A lone tryptophan sits at one end of a helical site on transcription elongation factor GreA, where charged side chains surround a strip of small and hydrophobic ones. The binder is a 65-residue helical miniprotein. Every structure and effect described here is computed by a predictive model, and none is measured.

Target: MTEKVKLTKTGYQKLQEELRDLIDNQRAEIKVQLAEARAQGDLSENADYDAARTRQAEVEGRIIEIEGILNWCEVIEDSPKNSKKIGLGSIVKIKIIASGEIETYMITGTTEADPIDNKISNICPLGMALIGKKVGDVVDVKTKVPYNVEVIEISINK

Starting binder: SEEEYEKAIEKLFEIAKKLGEKYEKMLEKLVGNFGESELSYLEDMDEEELKDYLKTLFEVFEKRQ

As far as binding the target goes, D44E/T56N is predicted to be beneficial. The start has no reliable placement, but now binder Glu44 in helix 3 forms a salt bridge with target Lys31, perhaps through its longer reach. In helix 4, binder Asn56 hydrogen-bonds to target Arg53 and rests against Ala57. Both changes carry forward.

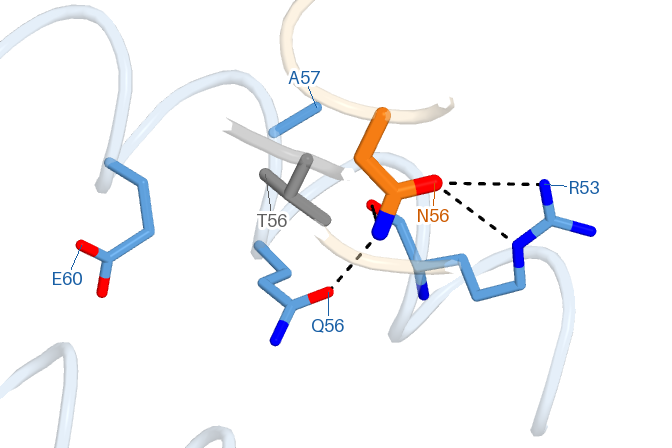
T56N near target Arg53, Gln56, Ala57 and Glu60, with the old side chain gray, the new one orange and target residues blue. Throughout, dashed lines are the polar contacts of just the one model drawn; only those that persist from model to model count as bonds in the text.

Adding Y53H/V60E/F61P to the best design so far should make binding much weaker. These helix 4 positions previously lay against target Glu60, Ala57 and Gly61, respectively, and the candidate has no dependable docking. Proline may break the helix, and glutamate probably suits the alanine surface poorly.

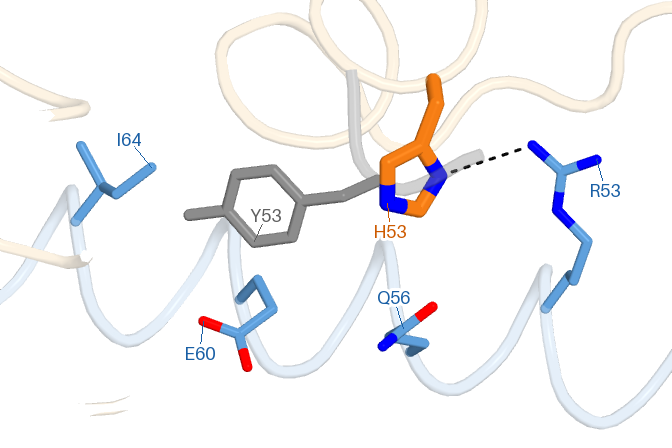
Y53H beside target Arg53, Gln56, Glu60 and Ile64.

If N33R/E44D is made, the binder is expected to bind far worse. Its position becomes uncertain without Asn33, in helix 2, against target Ile64 and Gly68, and Glu44 paired with target Lys31. Aspartate may be too short for that bridge, though the arginine could also contribute.

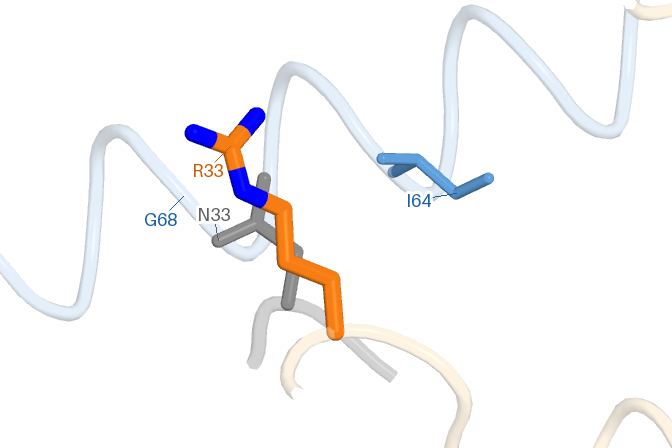
N33R beside target Ile64 and Gly68.

Within the binder, F34I/G35L/E49G greatly decreases predicted affinity, leaving no convincing complex. Beforehand, loop residue Phe34 covers target Ile64, the Gly35 backbone hydrogen-bonds to target Glu67, and Glu49 in helix 4 pairs with target Arg38. Leucine may distort a turn that needs glycine, while Gly49 offers no charge.

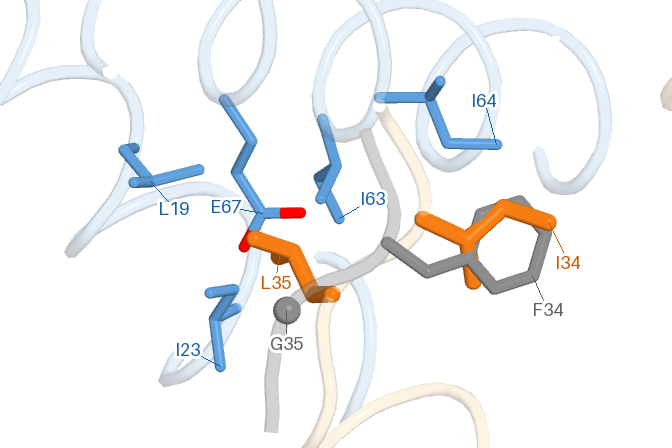
G35L and F34I laid onto the earlier design's pose, near target Leu19, Ile23, Ile63, Ile64 and Glu67.

Predicted affinity class for E38K/R64F: compromised. The changes remove the partners for two salt bridges, binder Glu38 (helix 3) with target Arg27 and binder Arg64 (helix 4) with target Glu65. No clear placement remains. Lysine might relieve repulsion from target Glu67, but would face the positive Arg27.

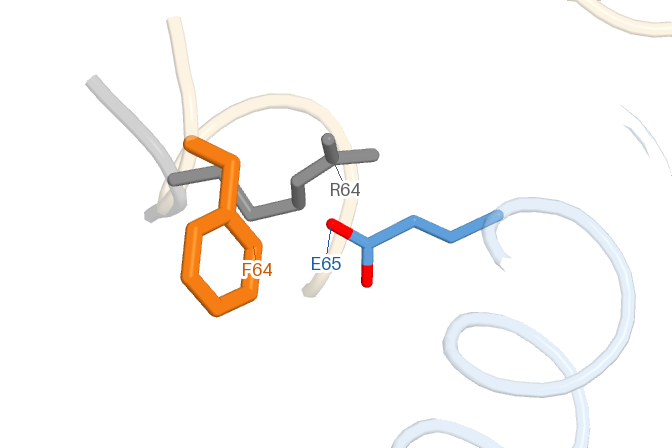
R64F laid onto the earlier design's pose, near target Glu65.

Carrying E38Y/N56W/V60H, the binder should attach much less firmly. It gives up the charge facing target Arg27, the amide bonded to target Arg53 and the valine on target Ala57, and its docking is unresolved. The new rings may crowd the interface, but their effects cannot be separated.

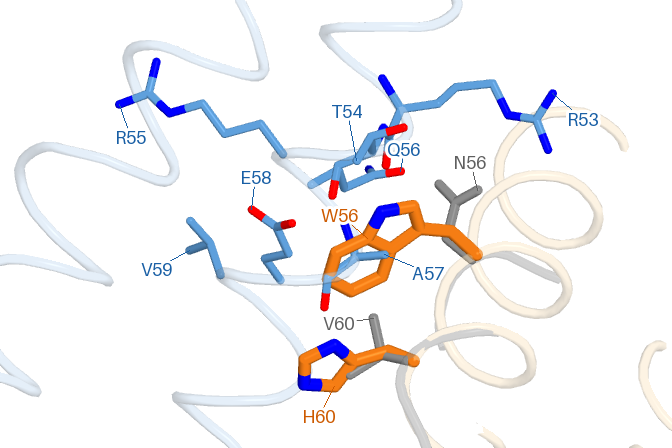
N56W and V60H laid onto the earlier design's pose, along target Arg53 through Val59.

For predicted binding, L30P/D52S/R64M is strongly detrimental. In the best design so far, Leu30 touches target Ile64, Asp52 in helix 4 hydrogen-bonds to target Tyr49, and Arg64 pairs with target Glu65. The candidate has no settled position, plausibly because proline disrupts helix 2 while two polar contacts lose their charged groups.

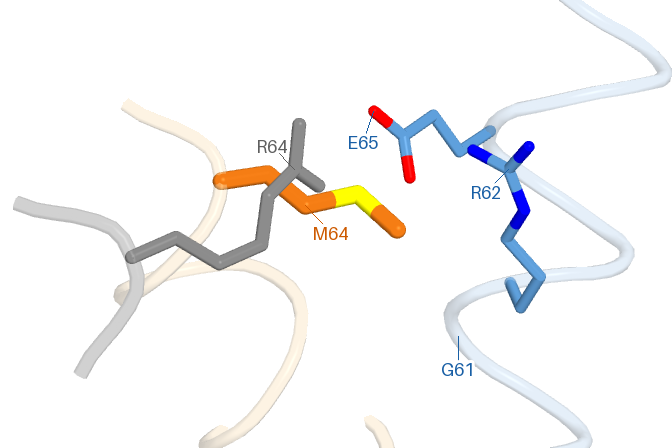
R64M beside target Gly61, Arg62 and Glu65.

Adding G32Q/N33L should weaken binding considerably. In helix 2, binder Gly32 only grazes target Asn71, while Asn33 lies against target Ile64 and Gly68. The candidate cannot be placed reliably, which these modest contacts do not readily explain.

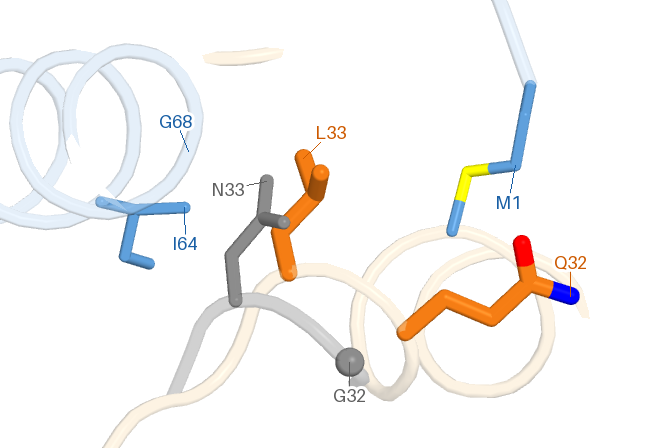
N33L and G32Q near target Met1, Ile64 and Gly68.

If L30F/N33W is made, the binder is predicted to bind worse. Both original helix 2 residues meet target Ile64, and with the replacements the docking is uncertain. Two large rings may be hard to fit together there.

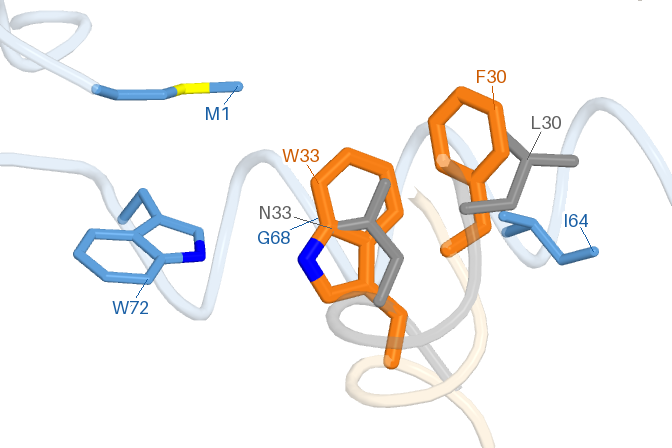
N33W and L30F near target Met1, Ile64, Gly68 and Trp72.

The N33E/E38L changes sharply decrease computed affinity, and no trustworthy arrangement emerges. Binder Leu38 could preserve packing against target Ile63, but cannot pair with target Arg27. Binder Glu33 also brings charge to a spot that faced the target's nonpolar Ile64 and Gly68.

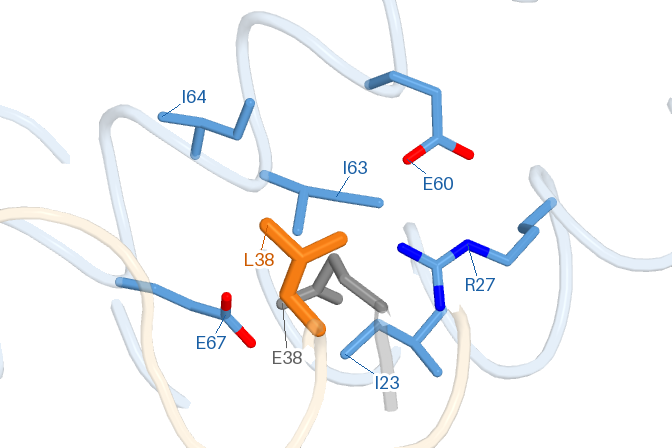
E38L among target Ile23, Arg27, Glu60, Ile63, Ile64 and Glu67.

Expected affinity class for N33Y/N56D: essentially unaltered. Binder Asp56 gains a salt bridge with target Arg53 and a hydrogen bond to target Gln56. Binder Tyr33 keeps target Gly68 but leaves Ile64, which binder Phe61 now touches. Binder Glu38 approaches the like-charged target Glu60, possibly offsetting the gains. Neither change is kept.

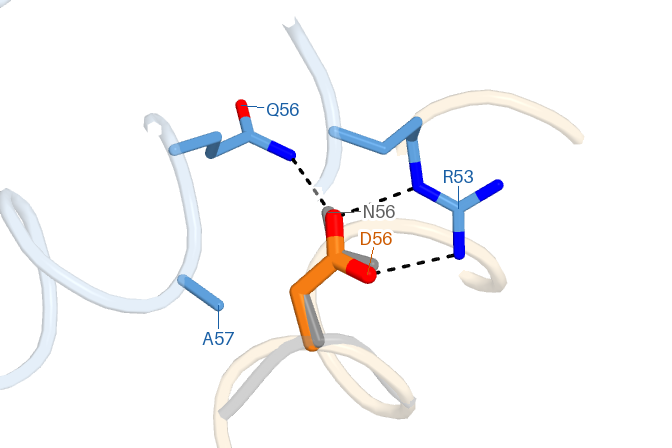
N56D beside target Arg53, Gln56 and Ala57.

Carrying S37G/R64Q, the binder is expected to attach far less firmly. Its Ser37, in helix 3, had touched target Ile23 and hydrogen-bonded to target Arg27 through both backbone and side chain. Glycine lacks that hydroxyl, and glutamine cannot form the salt bridge to target Glu65. Either loss could explain the now uncertain placement.

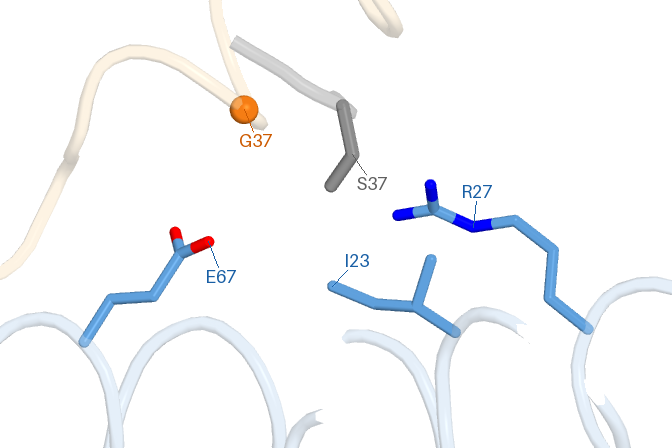
S37G beside target Ile23, Arg27 and Glu67.

As far as modelled binding goes, L30M/N56Y is highly beneficial. Binder Met30 retains the contact with target Ile64. Binder Tyr56 trades the hydrogen bond to target Arg53 for one to Asp50, and spreads across target Asp50, Arg53 and Thr54, where a broad ring with a polar tip seems well suited. Binder Leu57 shifts from target Ile64 to Ala57. Both changes carry forward.

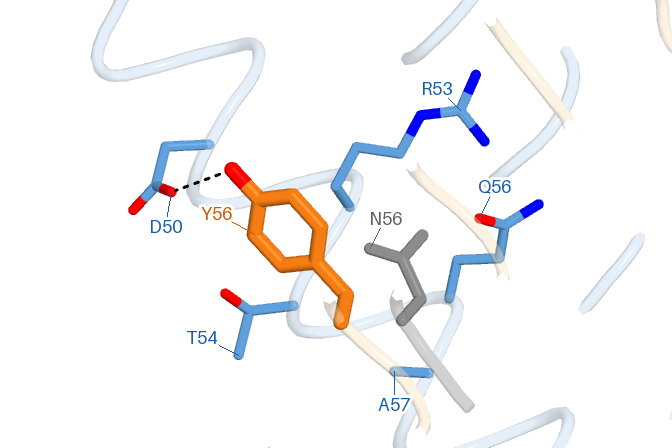
N56Y among target Asp50, Arg53, Thr54, Gln56 and Ala57.

Adding Y53F/Y56N to this new best design should make binding much weaker. Binder Phe53 still meets target Glu60 and adds Gln56, but binder Asn56 only skims the surface. Other losses include the bond from binder Asp52 to target Tyr49. This suggests Tyr56 matters, although the reversal is not tested alone.

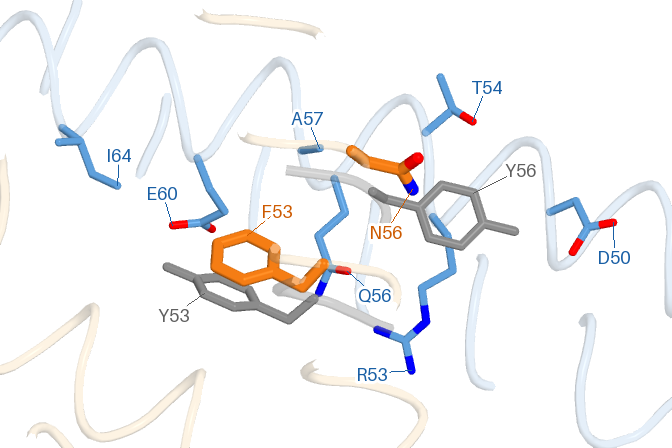
Y56N and Y53F near target Asp50, Arg53, Thr54, Gln56 and Glu60.

If D52N/F61Q is made, the binder should bind far worse. Its Asn52 preserves the contacts with target Tyr49 and Arg53, whereas Gln61 hardly reaches target Gly61, which phenylalanine had covered. Glycine leaves a flat patch that probably favors a ring, though the charge lost at position 52 may also count.

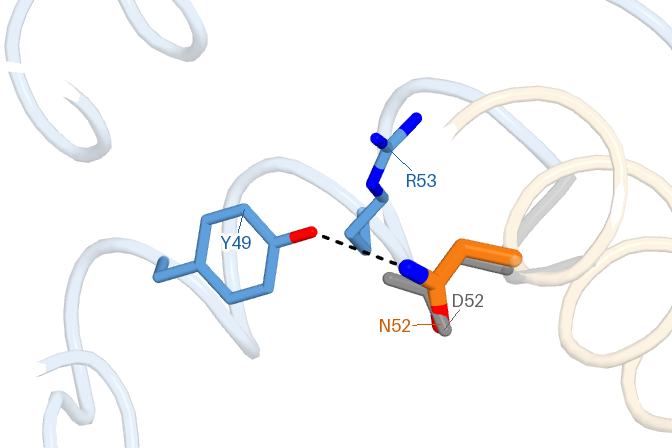
D52N beside target Tyr49 and Arg53.

Within the binder, F34M/S37Y/E38T increases predicted affinity. Met34 stays on target Ile64. Tyr37 loses serine's side-chain bond to target Arg27, but covers target Leu19 as well as Ile23, with backbone bonds to Arg27 and Glu67. Binder Thr38 gives up the Arg27 salt bridge, touches target Ile64 and hydrogen-bonds to Glu67, plausibly replacing repulsion with attraction. The backbone at binder Gly32 and Asn33 also gains bonds to target Trp72 and Gly68, respectively. All three changes are kept.

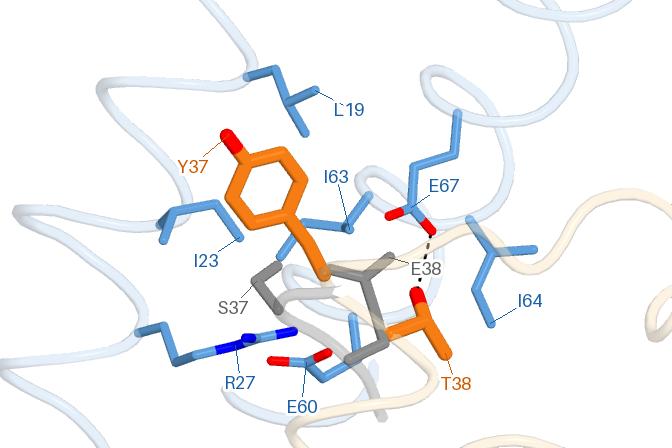
S37Y and E38T among target Leu19, Ile23, Arg27, Ile64 and Glu67.

Predicted affinity class for L12M/N33D/Y53H: about unaltered. Binder position 12, in helix 1, makes no persistent target contact either way. Asp33 keeps the backbone bond and packing with target Gly68, and His53 keeps target Glu60 while adding Gln56. The interface changes little, and the candidate is set aside.

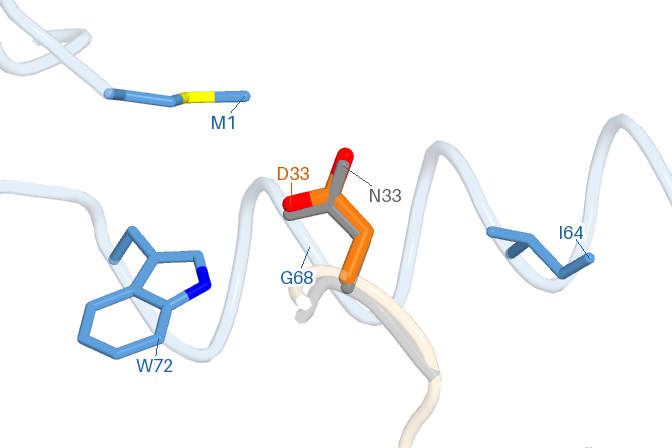
N33D near target Met1, Ile64, Gly68 and Trp72.

The best design overall carries L30M/F34M/S37Y/E38T/D44E/T56Y. It has a confidently modelled interface and is predicted to bind far better than the start.

Final binder: SEEEYEKAIEKLFEIAKKLGEKYEKMLEKMVGNMGEYTLSYLEEMDEEELKDYLKYLFEVFEKRQ

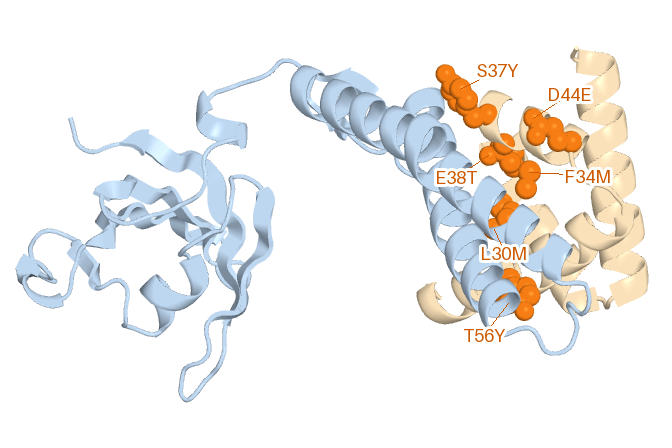
The whole final complex, with the target pale blue, the binder pale orange and side chains that differ from the start as orange spheres.

The predictions favor a binder that covers the target's nonpolar strip, with Met30 and Met34 on target Ile64, Tyr37 over target Leu19 and Ile23, and Val60 against target Ala57. They also favor hydroxyl-bearing residues that combine packing with hydrogen bonds: Tyr56 toward target Asp50, Tyr41 toward target Gln56, and the small, neutral Thr38 toward target Glu67. Around these, binder Glu44, Glu49 and Arg64 complement target Lys31, Arg38 and Glu65, while binder Asp52 bonds to target Tyr49.

Binder position 33 tolerates tyrosine or aspartate, and position 53 histidine, in some combinations. The predictions disfavor candidates that put proline in a helix, replace binder Gly32, Gly35 or Phe61, or remove the outer salt bridges. Because every candidate combines changes, these preferences for individual residues remain inferences.